Mutating a nanobody against phosphoribosyl-ATP pyrophosphatase

The target, phosphoribosyl-ATP pyrophosphatase from Sinorhizobium medicae: MTEFTLSDLEKIVATRARAAPEESWTAKLVAAGQKKAAKKLGEEAVETVIAAIGDDRKNLVDESADLLYHLMVVLNIAAIPLQDVMSELARRTSQSGLQEKANRQNP

The starting nanobody: QVQLVESGGGLVQSGDSLRLSCTASGRTSRIYEMGWYRQAPGKRRELVADISSRGSTDYADSVKGRFTISRDNTKDTVYLQMNSLKPEDTAVYYCNAVVKRLFQYYWGKGTQVTVSS

The two are predicted to dock like this:
């Protein structure tokens, strides 16, 4: 079972970012800079909201994919590895916080 | 499938104006962005101007203040108004469309603009 992951998408974005801007949308966004890339991310976020509210399941999948793609572009321009985002999410969602407090109280 | 047809190129003198147009046909509902690129002999194709489906524009520094891109959404047509033309603007001008989902580029066949001194 081989699944396509956000890490795979990160690699694809990094590869496409190195192409010529006249050959690749990703490279065009990178060359244009973070303001343009972030604007496109915001536009996809709006489209995702519209699809969700309209109960359009197929379009919600499509717009969510576009959203994730442009998020990876924004992170690439900022030189932020996806792992930094995932590590922060892991830190926030650590359910062992209550367990850690319990363990410290019962040494 | 998207097809792009340019028009409006020609031979002009330095200081003159030209207006290019590009009409999209086919499955145009998914066009995400349109724009103009140019390629001078021996050079890479470079962006001149683009316009998003929401009307946001961007320009190469070399043409700011002289060129204006605009869009007629009712005709799926974009225009490039080129004022104060210079010999260095001489190039083949290509219309470009970016189609959503795959972000596939589509190109017109180009129109020659020649600016003599």
């Amino acid at each position: 079972m081989t699944e396509f992951t956000l890490s795979d998408l990160e690699k694809i974005v990094a590869t496409r970012a190195r192409a010529a801007p006249e050959e690749s949308w990703t490279a065009k966004l990178v060359a244009a800079g973070q303001k343009k890339a972030a604007k496109k991310l915001g536009e996809e976020a709006v489209e995702t909201v519209i699809a969700a509210i309209g109960d359009d399941r197929k379009n919600l999948v499509d717009e969510s994919a576009d959203l994730l793609y442009h998020l990876m572009v924004v992170l690439n321009i900022a030189a932020i590895p996806l792992q930094d985002v995932m590590s922060e999410l892991a830190r926030r969602t650590s359910q062992s916080g209550l367990q850690e407090k319990a363990n410290r109280q019962n040494p | 499938q998207v097809q792009l047809v340019e028009s409006g190129g020609g031979l002009v003198q330095s200081g003159d104006s030209l207006r290019l147009s590009c009409t999209a046909s086919g499955r145009t509902s998914r066009i995400y962005e349109m724009g103009w690129y140019r390629q001078a002999p021996g050079k890479r194709r470079e962006l001149v101007a683009d316009i998003s489906s929401r009307g946001s524009t961007d320009y190469a520094d070399s043409v700011k203040g002289r060129f204006t891109i605009s869009r007629d959404n009712t005709k799926d047509t974009v225009y490039l108004q080129m004022n104060s033309l210079k010999p260095e603007d001489t190039a083949v001008y290509y219309c470009n469309a970016v189609v959503k989902r795959l972000f596939q580029y589509y190109w017109g066949k180009g129109t020659q603009v020649t600016v003599s001194s």

The site is mostly helical. Target Trp25 offers an aromatic surface beside the loop from Ala20 to Ser24, with Tyr69 and His70 nearby. The target also presents a basic group (Lys28, Lys36, Lys39, Lys40) and acidic groups (Glu43, Glu44, Glu47; Asp62, Glu63, Asp66).

Every structure and binding outcome here is computed, not measured. Each step mutates the parent, the best design so far, and is compared with it. Numbering is sequential along each chain, with no antibody scheme, and residues belong to the nanobody unless marked as the target's.

1. Under Phe103Asp, the predicted affinity moves downward. In the parent, this CDR3 ring lies against target Trp25 and His70, whereas the variant cannot be placed on the target with confidence. A small, charged side chain is probably a poor substitute for a ring between aromatic neighbours.

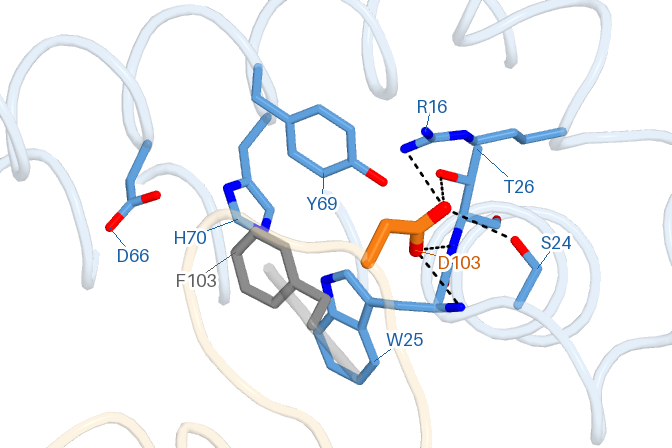
Phe103Asp near target Trp25, Tyr69 and His70, with the old side chain in gray, the new one in orange and target residues in blue. In every panel, a dashed line is a polar contact in that particular model; the description keeps to bonds found in a majority of the models.

2. The predicted consequence of Glu33Asp with Tyr105Trp is weakened binding. Glu33 in CDR1 forms salt bridges with target Lys28, Lys36 and Lys40, while Tyr105 in CDR3 lies along target Glu22 to Trp25. The variant has no reliable binding position. Aspartate may be too short or tryptophan too bulky, and the pair cannot tell us which.

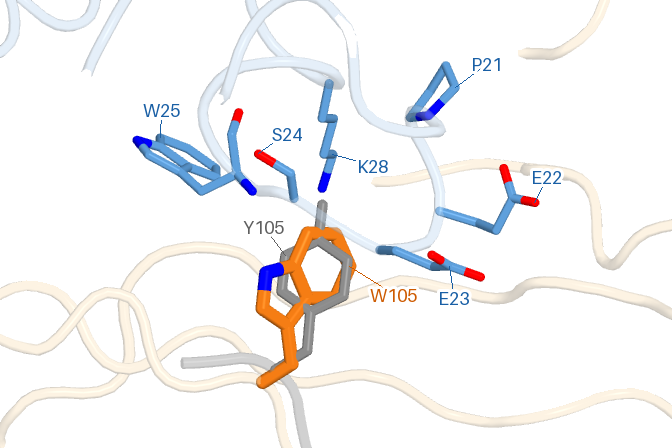
Tyr105Trp beside target Pro21 to Trp25 and Lys28.

3. Tyr32Met seems, in the prediction, to help binding greatly. Tyr32 in CDR1 touches target Trp25 and Lys40 and hydrogen-bonds to target Glu44, and methionine keeps only the Trp25 contact. Elsewhere, Ser52 gains a hydrogen bond to target Glu43 as Ser56 loses one to target Lys39. These contacts do not explain so large a gain, though a flexible side chain may let the loops settle better. This variant becomes the parent.

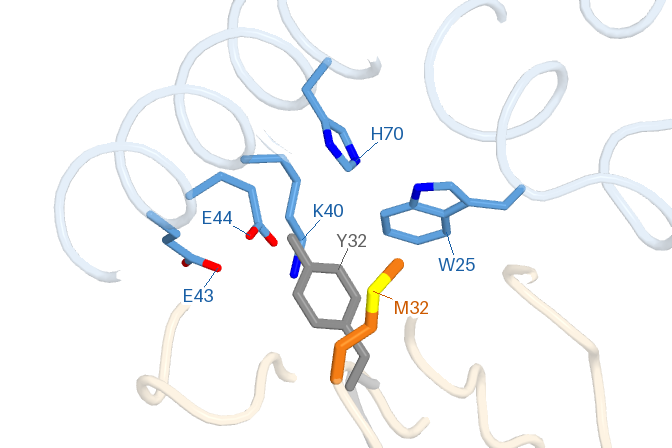
Tyr32Met with target Trp25, Lys40 and Glu44.

4. The variant with Met32Leu and Glu33Asp shows much poorer predicted binding. Both parent residues touch target Trp25, and Glu33 pairs with target Lys28 and Lys36. No dependable complex emerges for the variant. Glu33Asp has now featured in two losses, which suggests that reach matters as well as charge, but branched leucine could also be responsible.

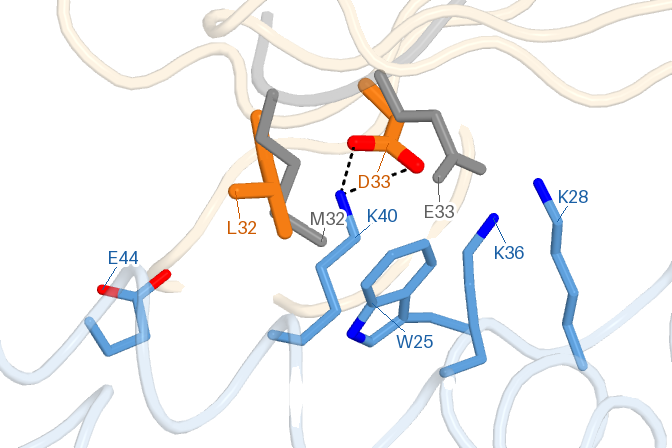
Met32Leu and Glu33Asp with target Trp25, Lys28, Lys36 and Lys40.

5. Under Val98Trp and Phe103Ser, the computed affinity moves sharply downward. Tryptophan at 98, in CDR3, touches target Trp25 just as valine does. Serine, however, holds none of Phe103's contacts with target Trp25, Tyr69 and His70, and Tyr105 loses its hydrogen bonds to the target backbone. Removing the ring is a plausible cause, as is crowding by the new tryptophan.

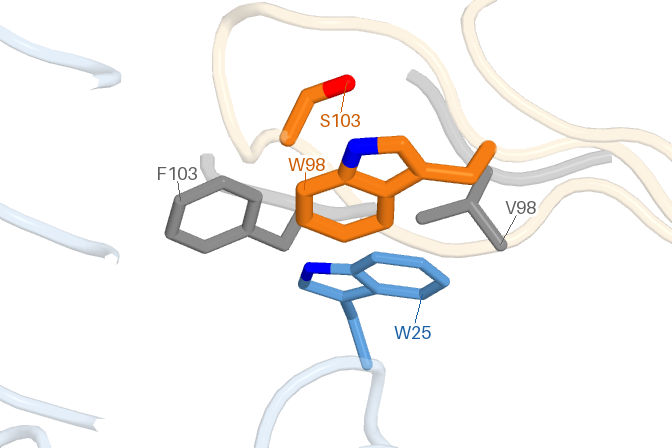
Val98Trp and Phe103Ser around target Trp25, with the old binder laid onto the new pose.

6. Arg54Phe with Tyr105Asp has the predicted consequence of greatly weakened binding. In CDR2, phenylalanine rests on target Glu43, Val46 and Glu47 but cannot keep arginine's salt bridge to Glu47. Asp105 gives up the whole contact with target Pro21 to Trp25 for a salt bridge to target Lys28, which loses its contacts with Glu33 and Leu47. The new ion pair apparently cannot repay these combined losses.

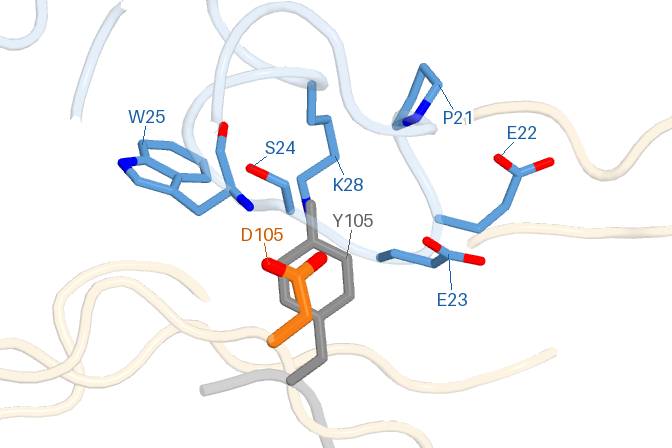
Tyr105Asp beside target Pro21 to Trp25 and Lys28.

7. Asp58Phe with Tyr105Phe appears to help binding in the model. Position 58 in CDR2 trades a salt bridge with target Lys36 for packing against target Ala32 and Lys36, a reminder that lysine has a long nonpolar stem. Phe105 still covers target Glu22 to Trp25, so the lost hydrogen bonds to the backbone of target Pro21 and Ser24 seem dispensable. Arg101 also gains contacts with target Asn59, Asp62 and Glu63. Both mutations pass into the new parent.

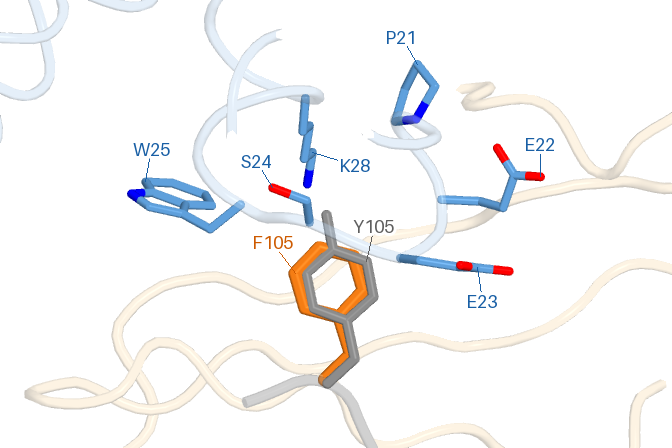
Tyr105Phe beside target Pro21 to Trp25 and Lys28.

8. The Phe58Ile variant shows far poorer predicted binding. Isoleucine still touches target Ala32 and Lys36, but Glu33 swaps target Lys28 for Lys40 and comes close to the like charge of target Glu43. Arg101 also loses its bonds to target Asn59 and Glu63. A branched side chain may seat the nanobody differently from a flat ring, disturbing distant pairings.

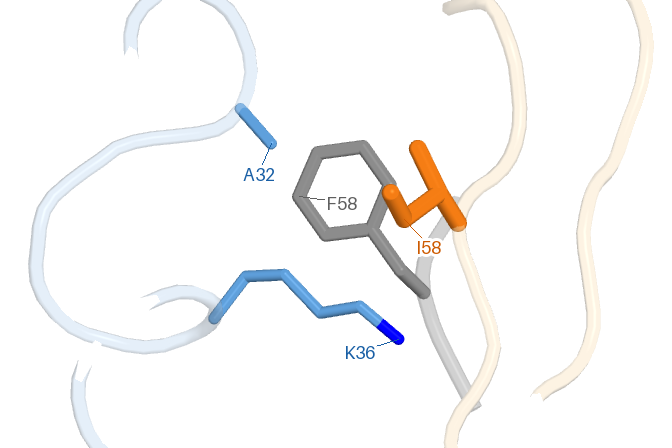
Phe58Ile with target Ala32 and Lys36.

9. Under Asp50Met and Ser56Trp, the expected affinity falls steeply. In the parent's CDR2, Asp50 pairs with target Lys28 and Lys36, while Ser56 only grazes target Lys39 and Glu43. The variant's placement is uncertain. Methionine removes a charge that suits those lysines, and tryptophan adds bulk that may not fit, so either could be the cause.

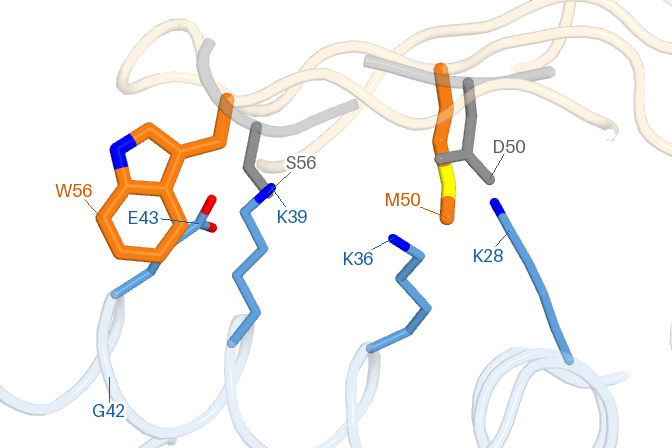
Asp50Met and Ser56Trp with target Lys28, Lys36, Lys39 and Glu43.

10. The modelled consequence of Phe58Gly with Arg101Tyr is weakened binding. Glycine leaves target Ala32 and Lys36 without their ring. Tyrosine at 101, in CDR3, touches and hydrogen-bonds to target Asp62, but lacks arginine's salt bridges to target Asp62, Glu63 and Asp66. Arg30 and Lys100 pick up target Asp62 and Glu44 respectively, perhaps cushioning the loss.

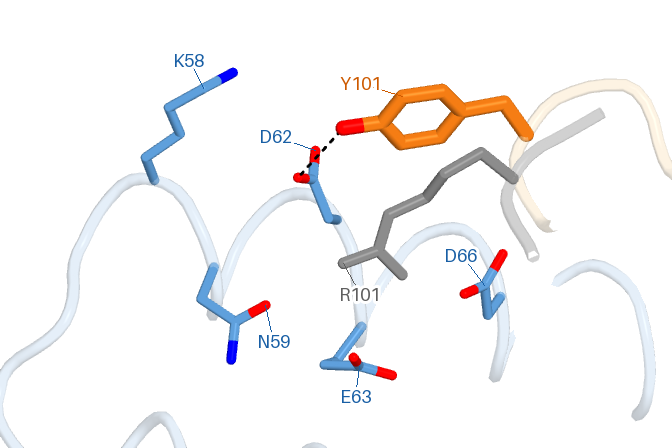
Arg101Tyr with target Asn59, Asp62, Glu63 and Asp66.

11. Arg54Tyr with Phe103Thr seems to hurt predicted binding. Tyrosine replaces the salt bridge to target Glu47 with a hydrogen bond, and threonine keeps target Trp25 but no longer reaches target Tyr69 or His70. Each mutation preserves only part of the old interaction, and their costs cannot be separated.

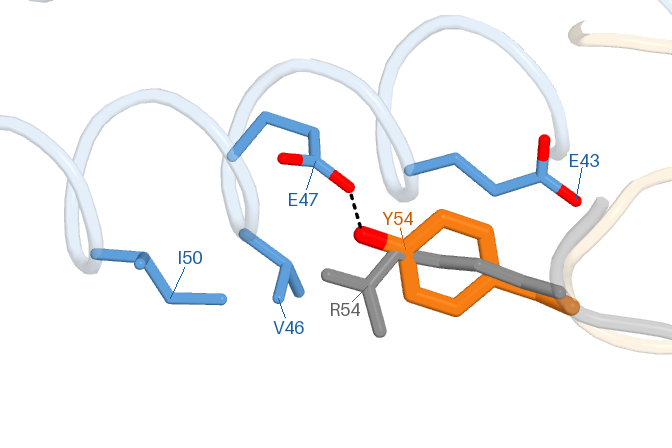
Arg54Tyr with target Glu43, Val46, Glu47 and Ile50.

12. The variant with Asp50Ser and Ser52Ile shows much poorer computed binding. Serine cannot supply Asp50's charge to target Lys28 and Lys36, and isoleucine lacks the hydroxyl that Ser52 offers target Glu43. The prediction settles on no trustworthy complex. As in step 9, the acid at 50 looks important, but it is not changed alone.

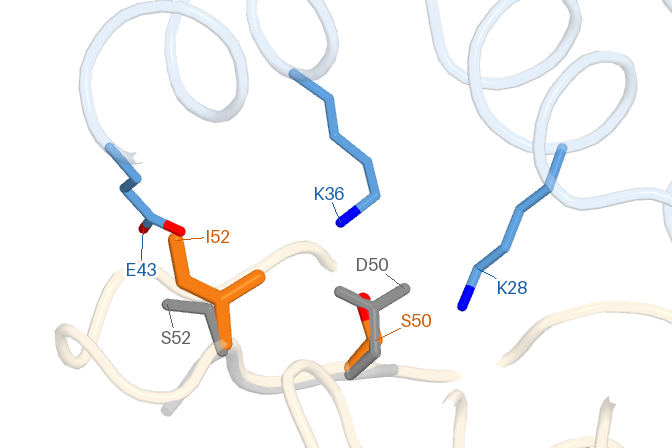
Asp50Ser and Ser52Ile with target Lys28, Lys36 and Glu43, the variant laid onto the parent's pose.

13. Under Asn96Gln and Phe103Tyr, the predicted affinity moves upward. Asn96 in CDR3 only brushes target Lys28, whereas the longer glutamine hydrogen-bonds to it. Tyr103 keeps the ring against target Trp25, Tyr69 and His70 and adds packing and a hydrogen bond to target Asp66. Framework Tyr37 gains contact with target Lys28, while Lys100 lets go of target Glu63. Both mutations extend what is already there, either may account for the gain, and both enter the parent.

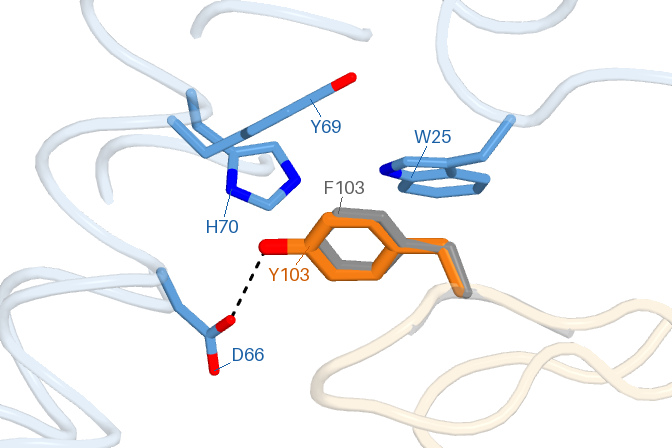
Phe103Tyr with target Trp25, Asp66, Tyr69 and His70.

14. The expected consequence of Phe58Asp is weakened binding. The restored aspartate hardly reaches target Lys36, and Tyr37 and Phe105 slip off target Lys28. Lys100 gains salt bridges to target Glu44, Glu63 and Asp66, apparently without making up the difference. This lone reversal shows that the model prefers the ring at 58, and suggests that it contributed in step 7.

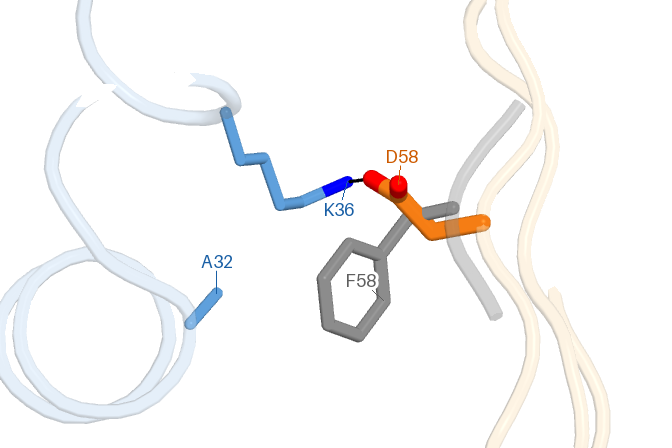
Phe58Asp with target Ala32 and Lys36.

15. Ser52Lys with Tyr103Asp is predicted to hurt binding severely. The parent's Ser52 hydrogen-bonds to target Glu43 and Tyr103 sits among the target's aromatic residues, but the variant finds no convincing position. Aspartate at 103 echoes step 1 and may be repelled by target Asp66. Lysine could in principle pair with target Glu43, yet may be too long here.

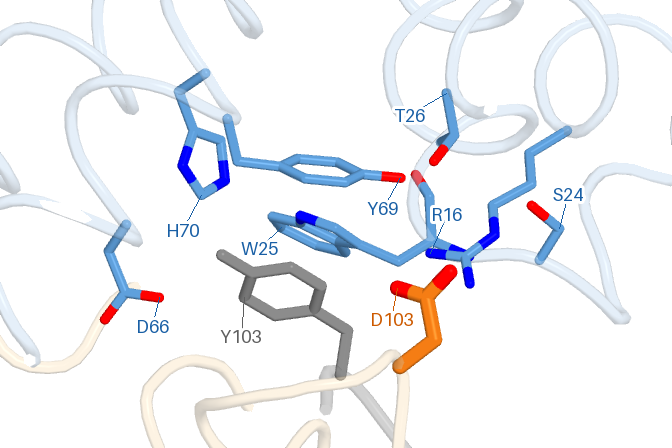
Tyr103Asp near target Trp25, Asp66, Tyr69 and His70, the variant laid onto the parent's pose.

16. The Phe58Leu variant shows poorer predicted binding. Leucine makes only glancing contact with target Ala32 and Lys36, and framework Tyr37 and Leu47 come away from target Lys28. Together with isoleucine in step 8, this suggests that the position needs the ring's size and shape as well as nonpolar character.

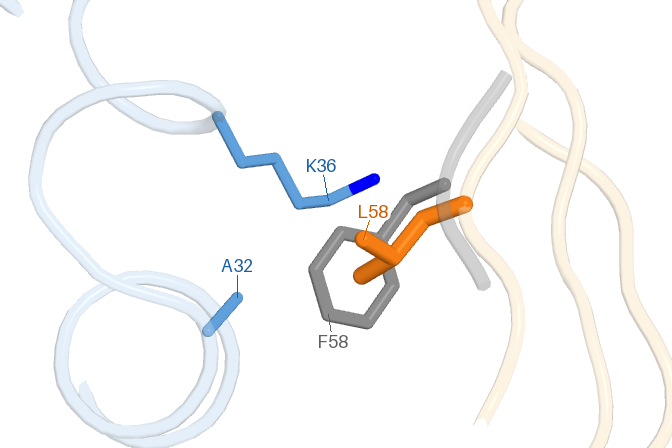
Phe58Leu with target Ala32 and Lys36.

The best design is the parent from step 13, carrying Tyr32Met, Asp58Phe, Asn96Gln, Phe103Tyr and Tyr105Phe. It is predicted to bind far better than the start, through a confidently modelled interface.

Its sequence: QVQLVESGGGLVQSGDSLRLSCTASGRTSRIMEMGWYRQAPGKRRELVADISSRGSTFYADSVKGRFTISRDNTKDTVYLQMNSLKPEDTAVYYCQAVVKRLYQFYWGKGTQVTVSS

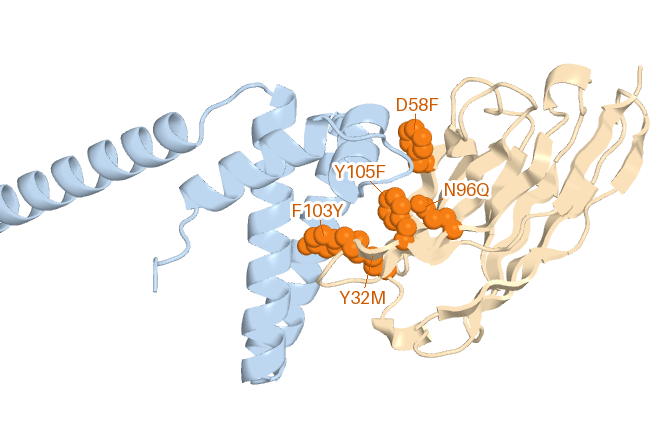
The whole final complex, with the target in pale blue, the nanobody in pale orange and side chains that differ from the start as orange spheres.

For this target, the predictions favor a nonpolar cluster around target Trp25, built from flexible Met32, small Val98 and rings at 103 and 105. The best design uses tyrosine at 103, whose hydroxyl reaches target Asp66, and phenylalanine at 105. They also favor phenylalanine at 58, across target Ala32 and Lys36. The preferences at 32 and 58 are the best supported, since single mutations isolate them.

Around this packing, the favored designs match the target's charges and polar groups. Glu33 and Asp50 face target Lys28 and Lys36, Arg54 meets target Glu47, and Arg101 meets target Asp62, Glu63 and Asp66. Ser52 and Gln96 hydrogen-bond to target Glu43 and Lys28 respectively, and framework Arg44 pairs with target Glu22. These choices are less certain, because none is varied alone.

The predictions argue against aspartate at 103 and against aliphatic or acidic residues at 58. More tentatively, they disfavor other small residues at 103, shortening Glu33, neutralizing Asp50, Arg54 or Arg101, and adding bulk at 52, 56 or 98. Above all, they discourage giving up a well-placed ring for an extra salt bridge.